# Interface edits in a nanobody against Regulator of microtubule dynamics protein 1

The target is vertebrate Regulator of microtubule dynamics protein 1.

Target sequence: VFGKLTLFRRGIALSAVSYLGYEAFNLISHSAVVHASIKVEETIEQADYLYGSGETKKLYQLLIQHKTSEDAEILWRLARASRDLAQLSSTTAEEKKQLVYEALEYAKKALEKNESSFAVHKWYAICISDVGDYEGIKTKIANAYVIKEHFQKAIELNPKDATSIHLMGIWCYSFAEMPWYQSKIAAVLFATPPSSTYEEALRYFHKAEEADPNFYSKNLLLLGKTYMKLNNKKMALLWLTKAKDYPAHTEEDKQVQKEAVELLNSI

Starting nanobody, numbered sequentially like the target: QLQLVESGGGLVQAGGSLRLSCTASGSAIGMGWFRQGPGKEREFVAVINVANGRTYYVDSVKGRFTISRDNAKNTLYLQMNSLKSEDTAVYYCAAQQSPGNMDFPYWGKGTRVTVSS

Modelled complex:
Amino acid sequence: VFGKLTLFRRGIALSAVSYLGYEAFNLISHSAVVHASIKVEETIEQADYLYGSGETKKLYQLLIQHKTSEDAEILWRLARASRDLAQLSSTTAEEKKQLVYEALEYAKKALEKNESSFAVHKWYAICISDVGDYEGIKTKIANAYVIKEHFQKAIELNPKDATSIHLMGIWCYSFAEMPWYQSKIAAVLFATPPSSTYEEALRYFHKAEEADPNFYSKNLLLLGKTYMKLNNKKMALLWLTKAKDYPAHTEEDKQVQKEAVELLNSI
Amino acid sequence: QLQLVESGGGLVQAGGSLRLSCTASGSAIGMGWFRQGPGKEREFVAVINVANGRTYYVDSVKGRFTISRDNAKNTLYLQMNSLKSEDTAVYYCAAQQSPGNMDFPYWGKGTRVTVSS
Repeated sequence: VFGKLTLFRRGIALSAVSYLGYEAFNLISHSAVVHASIKVEETIEQADYLYGSGETKKLYQLLIQHKTSEDAEILWRLARASRDLAQLSSTTAEEKKQLVYEALEYAKKALEKNESSFAVHKWYAICISDVGDYEGIKTKIANAYVIKEHFQKAIELNPKDATSIHLMGIWCYSFAEMPWYQSKIAAVLFATPPSSTYEEALRYFHKAEEADPNFYSKNLLLLGKTYMKLNNKKMALLWLTKAKDYPAHTEEDKQVQKEAVELLNSI
Repeated sequence: QLQLVESGGGLVQAGGSLRLSCTASGSAIGMGWFRQGPGKEREFVAVINVANGRTYYVDSVKGRFTISRDNAKNTLYLQMNSLKSEDTAVYYCAAQQSPGNMDFPYWGKGTRVTVSS
């Protein structure tokens, strides 16, 4: 349901001194407790640097070495890295399936280790959504309620995280898109899916933009698309133009820009 | 490869009745009727759960149309009473054979119903 989530990264560039300090520090022997603690922090710093630079394969290779870690901050980052690897165009369908289920297992373990982390809840919900392509309809419907619960918890734990708010907006948008009859058919044959509206999605997308203006070109695109669904051409033109004019830094930004142009030409 | 064959369409005066049939070549877990009017998108009409007989109808046909099944014949029916000109459409039988997807993967070719005023 959530597809590729390529958020604009405002990563803090790690200096060469920080990286060299990591290597030098690892060569200096300390007590096992101090060394292990420093290694976790250094791994997270290196992971965040690789994430911000878009080094998906290197990031996964770094973090997979720690797949048995008990540290929730490592585990949810490994879940994210596994998912990012699954989304690469070079990843086969078989590899993708394996990676999305591995990502879910890492996210589950992270949740077991720290229920108070907003990122843990956010990535757990994302990973549940990703396995939906491989699950039966009753499970997908049950998981939709679980996904909503965890996105709401992530927002509760960090109301300033624009990404969590945006994801809740996507959840609403996805269920608003469901044809009304499909919900009724599902209730007769399988189970009652949740419902939402384009108005609810719009509120979340606006809250995400208010929390961090211009944080994500896809949020701008979805504001425009949601106004189109609500038959508000004026506001759709405004937000689609903002999505078109967003400085594209990633491949996802370019795809958003392309879609915004196409939609502007159609209205 | 479940195959569905509709029959029973035709021309009828407003206020009249028709009964559509749909014979399935195998078992299904759910079956339904959809219709497509002139210049319109295909729309849902009714669905039945094969195992427990639960049904659901679009509001515009509720009380006038009845979906039912003859399990022995693998045949789905749509009894259409009190027909209106807006019921004019090609009617499609659809079936879900497994719980893997909410979409109906199997469709008949349709049977035309024309309601004259």

All structures and effects described here are computed predictions, not measurements.

## The framework against the target helix

The first trial, V47->I/N101->W in the binder, is predicted to be neutral. V47 rests against target I185 and V188, whereas isoleucine meets V188 and L189. Tryptophan engages target I137, which N101 only grazes, but binder M102 loses that same residue. Hydrophobic contacts seem merely to be exchanged, and the starting design remains the incumbent.

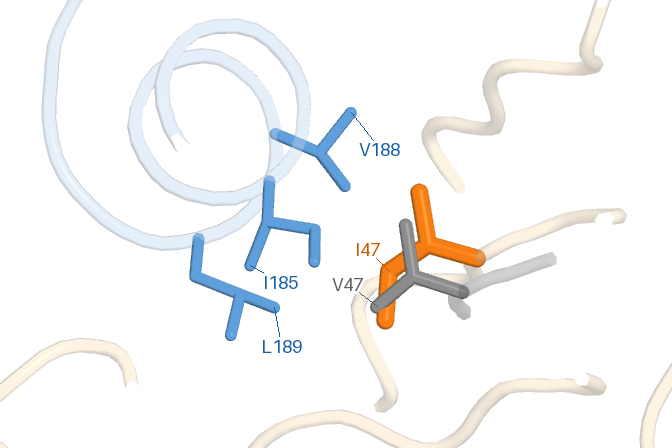
V47->I beside target I185, V188 and L189, with the old side chain gray, the new one orange and target residues blue. Here and below, any dashes link polar atoms that lie close in one sampled model; the text counts only contacts that most of the models share.

With V47->G/T55->E, predicted affinity is much lower. The variant cannot be placed reliably, so its contacts are unknown. Glycine removes the side chain lying against target I185 and V188, a plausible cost, although the new charge at position 55, near target V188, may contribute.

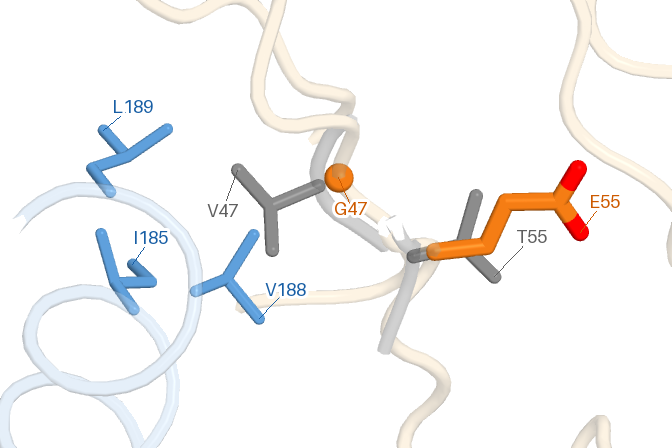
V47->G/T55->E laid onto the incumbent's pose, with target I185, V188 and L189.

Y56->D comes out ahead in the prediction and is carried forward. Tyrosine lies against target W180 and K184; aspartate gives up W180 but keeps K184 and forms a salt bridge with it. Elsewhere, binder N49 gains packing against target V188, binder P99 loses target F190, and binder K62 approaches the like-charged K184. Pairing the target lysine with a carboxylate probably outweighs the lost aromatic surface.

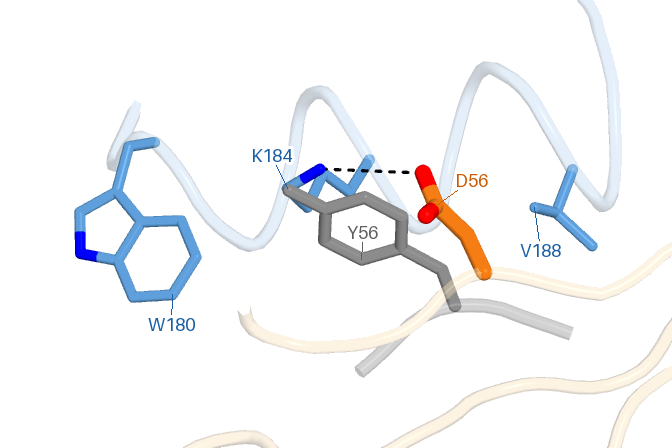
Y56->D with target W180, K184 and V188.

V47->F/T55->I is predicted to be strongly deleterious, and no dependable binding mode emerges. In the incumbent, V47 sits among target I185, V188 and L189, while T55 only skims V188. A phenyl ring may be too large for the valine's place, though the paired edit leaves this uncertain.

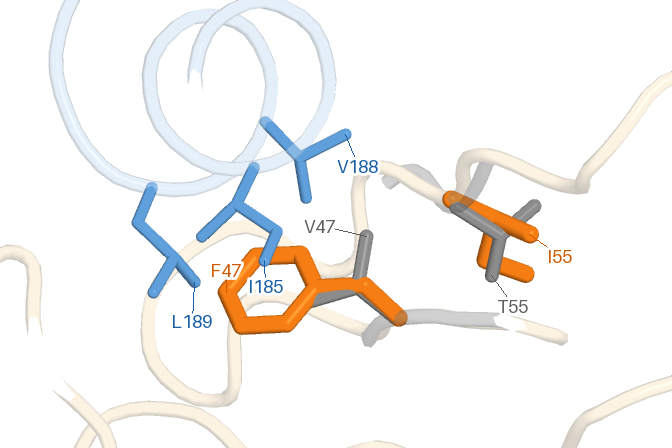
V47->F/T55->I superimposed on the incumbent's pose, with target I185, V188 and L189.

Predicted affinity is higher for T55->W/N101->S, which becomes the incumbent. Both positions stay marginal, 55 near target V188 and 101 near target I137 and F190, so their own contacts do not explain the gain. Elsewhere, binder D59 forms a salt bridge with target K184, binder Q96 and M102 reach target L189 and I185 respectively, and binder I29 leaves target F190. The benefit may be indirect and cannot be assigned to either edit.

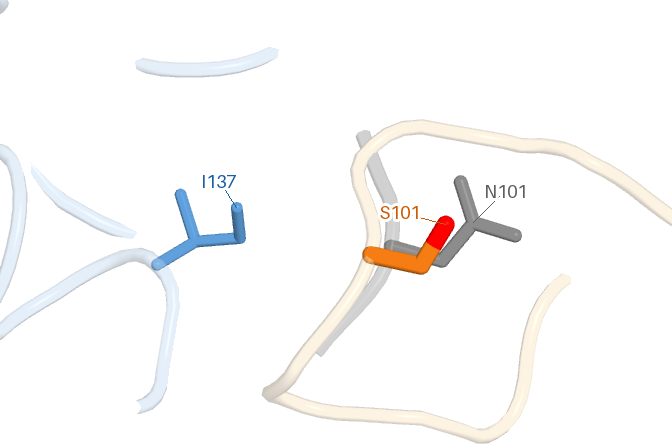
N101->S beside target I137.

D56->R falls far behind in the prediction. Arginine lies along target K184 and V188, but the salt bridge is gone. Placing a positive charge beside the target lysine likely turns attraction into repulsion, consistent with aspartate's advantage over uncharged tyrosine.

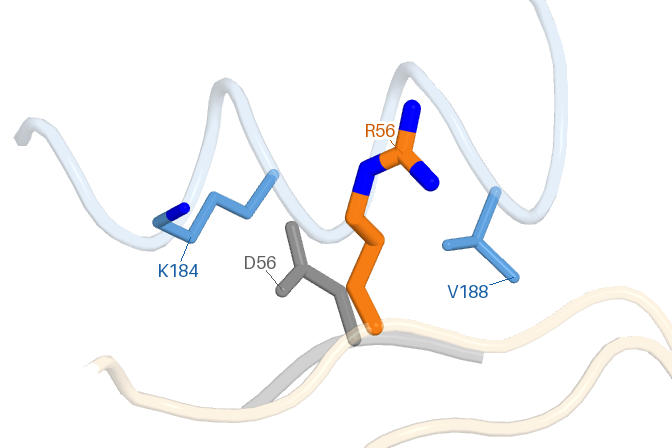
D56->R with target K184 and V188.

For G30->A/D56->Y, predicted affinity is much lower, and the complex has no trustworthy geometry. Tyrosine cannot form the salt bridge to target K184, and alanine adds a methyl group where G30 brushes target L189. The earlier comparison at position 56 implicates tyrosine without clearing alanine.

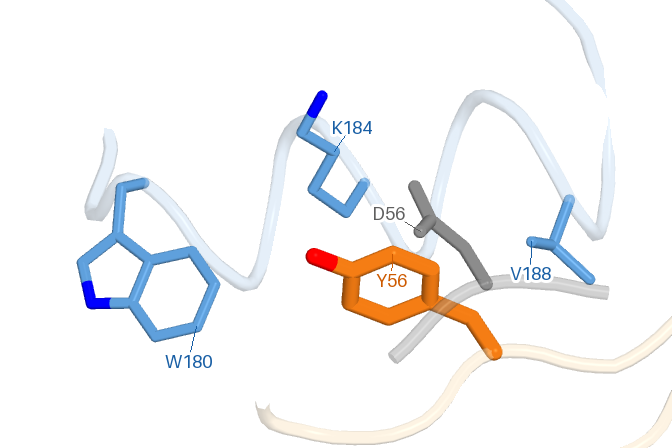
D56->Y with target W180, K184 and V188.

## Around the hydrophobic end of the helix

I48->L leaves predicted affinity essentially unchanged and is not retained. Either isomer makes only glancing contact with target V188 and L189, so moving the side chain's branch probably alters little at the interface.

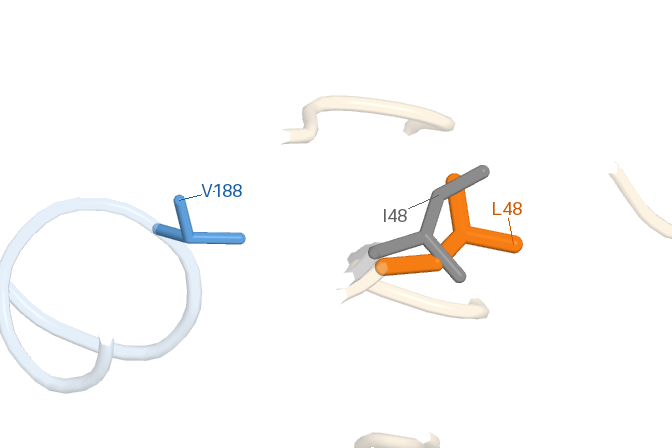
I48->L near target V188.

M102->L, in CDR3, is predicted to be neutral, and the incumbent keeps methionine. Leucine preserves contact with target I137, A186 and F190 but drops Q182 and I185. Binder I29 regains F190, while binder D59 and Q96 lose target K184 and L189 respectively. A shorter hydrophobic side chain apparently covers enough of this largely nonpolar surface.

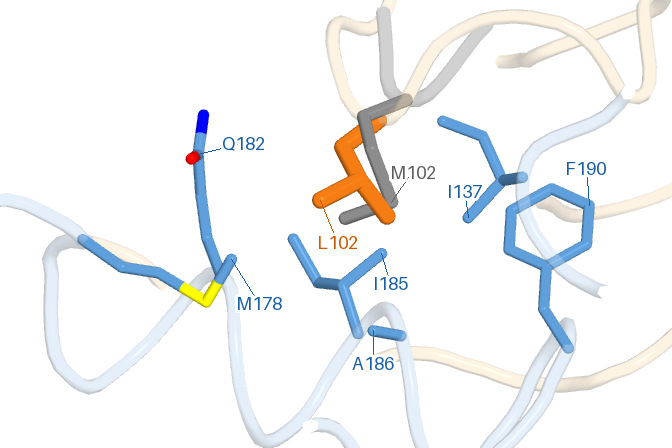
M102->L among target I137, M178, Q182, I185, A186 and F190.

N49->V/Q96->E comes out far behind in the prediction, without a reliable placement on the target. The N49 amide hydrogen-bonds to the backbone of target V188, which a valine side chain cannot do. Glutamate introduces a charge where Q96 meets the nonpolar target L189. Either change could account for the loss.

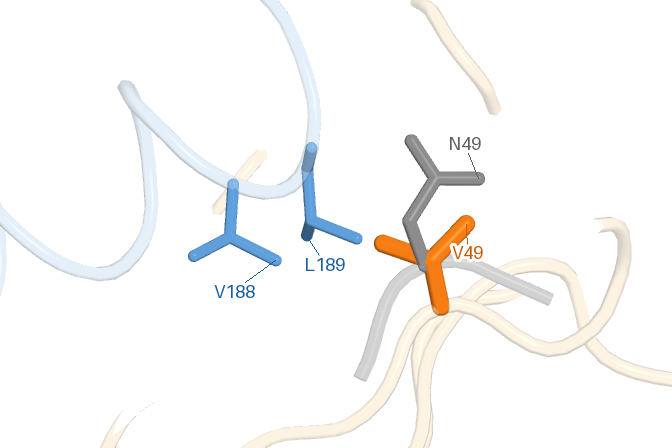
N49->V with target V188 and L189.

Q96->K/P99->T draws level with the incumbent in the prediction and is not adopted. Lysine, like glutamine, leans on target L189. Threonine keeps proline's hydrogen bond to target I137 and, along with binder I29, gains contact with target F190. That bond joins backbone to backbone, which may explain why a different side chain is tolerated.

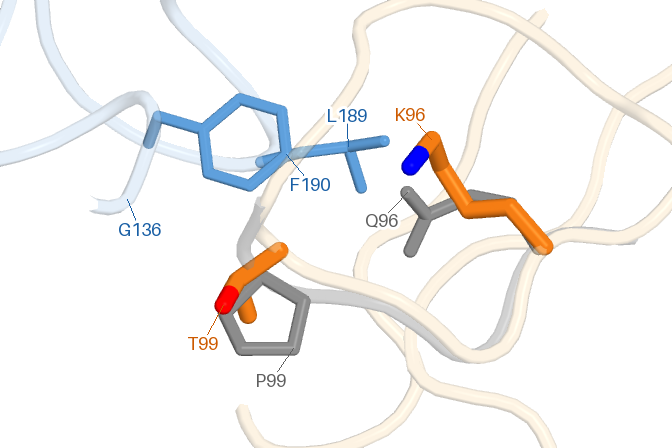
Q96->K/P99->T with target G136, L189 and F190.

## The flanks of the hydrophobic patch

D56->Y/S98->W is predicted to be deleterious. Tyrosine still touches target K184, but the salt bridges from binder positions 56 and 59 disappear. Tryptophan finds no consistent partner, whereas S98 grazes target F190. Binder F44 also loses target W180, and new contacts with target M178, Y181 and F190 apparently fail to compensate. Lost charge pairing is a likely cause, though not isolated here.

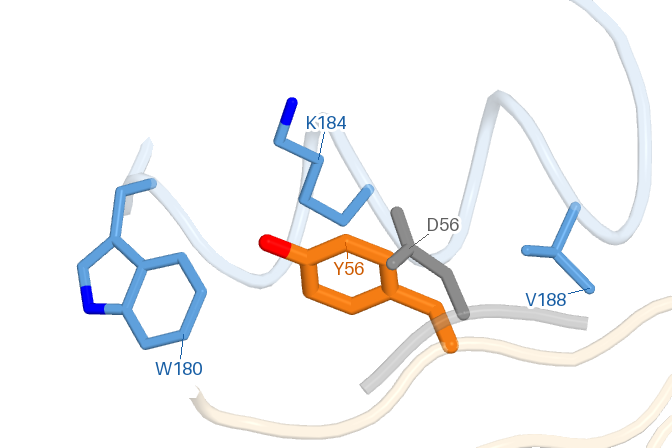
D56->Y beside target W180, K184 and V188.

With V47->I/G100->Y, predicted affinity is higher, and both edits enter the incumbent. Isoleucine retains valine's contacts with target I185, V188 and L189. Where G100 hardly reaches target G136 and I137, tyrosine settles against the target loop at E135 and G136. Binder D59 loses its salt bridge, and binder Q96 leaves L189. The added loop contact is a plausible source of the gain, since V47->I earlier belongs to a neutral pair, but neither edit is tested alone.

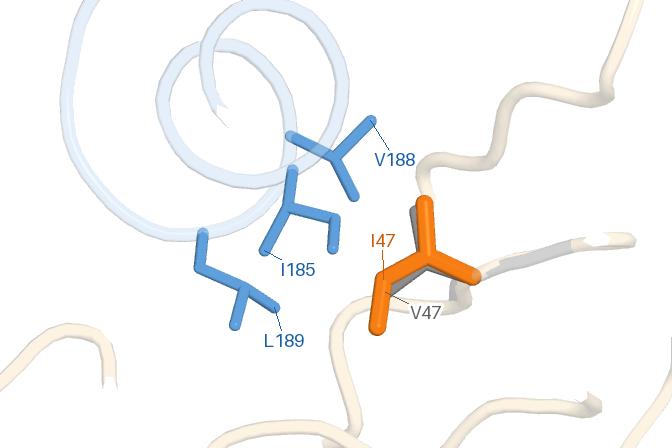
V47->I with target I185, V188 and L189.

N49->V/D56->E gives much lower predicted affinity. Glutamate keeps the salt bridge to target K184 and also reaches V188. Valine stays against target V188 and L189 but loses the backbone hydrogen bond. Among other shifts, binder F44 and I47 lose target W180 and V188 respectively. Both variants carrying N49->V fare badly, which points to the hydrogen bond, although the longer acid at position 56 may also cost something.

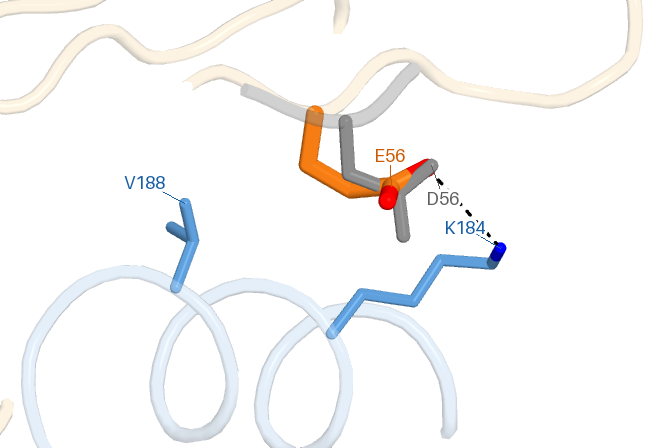
D56->E with target K184 and V188.

## What the target asks of a binder

The best design overall carries V47->I/T55->W/Y56->D/G100->Y/N101->S. Its interface is modelled with confidence, and its predicted affinity is much higher than that of the start.

Its sequence: QLQLVESGGGLVQAGGSLRLSCTASGSAIGMGWFRQGPGKEREFVAIINVANGRWDYVDSVKGRFTISRDNAKNTLYLQMNSLKSEDTAVYYCAAQQSPYSMDFPYWGKGTRVTVSS

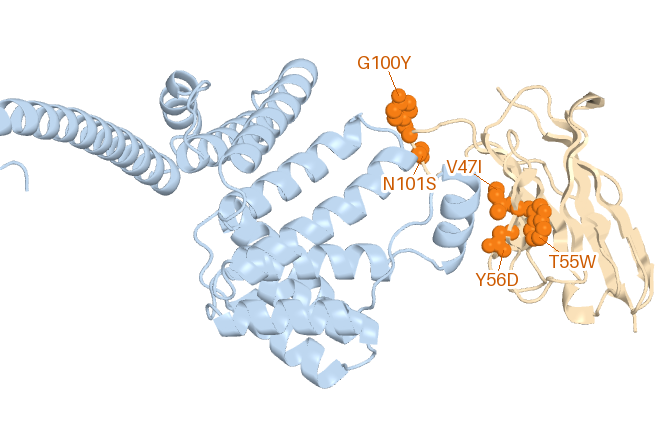
The whole complex, with the target pale blue, the binder pale orange and side chains differing from the start as orange spheres.

The predictions favor a hydrophobic binder face over the target's helical stretch from W180 to F190, supplied by F44, I47, V58, M102 and F104. Of these, only positions 47 and 102 are varied: valine or isoleucine suits the former, and methionine or leucine the latter.

Around that face, they favor aspartate at binder position 56 opposite target K184, the best-isolated preference, and asparagine at 49 for the backbone of target V188. At the target loop, the backbone of binder residue 99 bonds to I137, and tyrosine at binder position 100 appears useful against E135 and G136.

The predictions argue against arginine or tyrosine at binder position 56. On the less certain evidence of paired edits, they also disfavor valine at 49 and either glycine or phenylalanine at 47.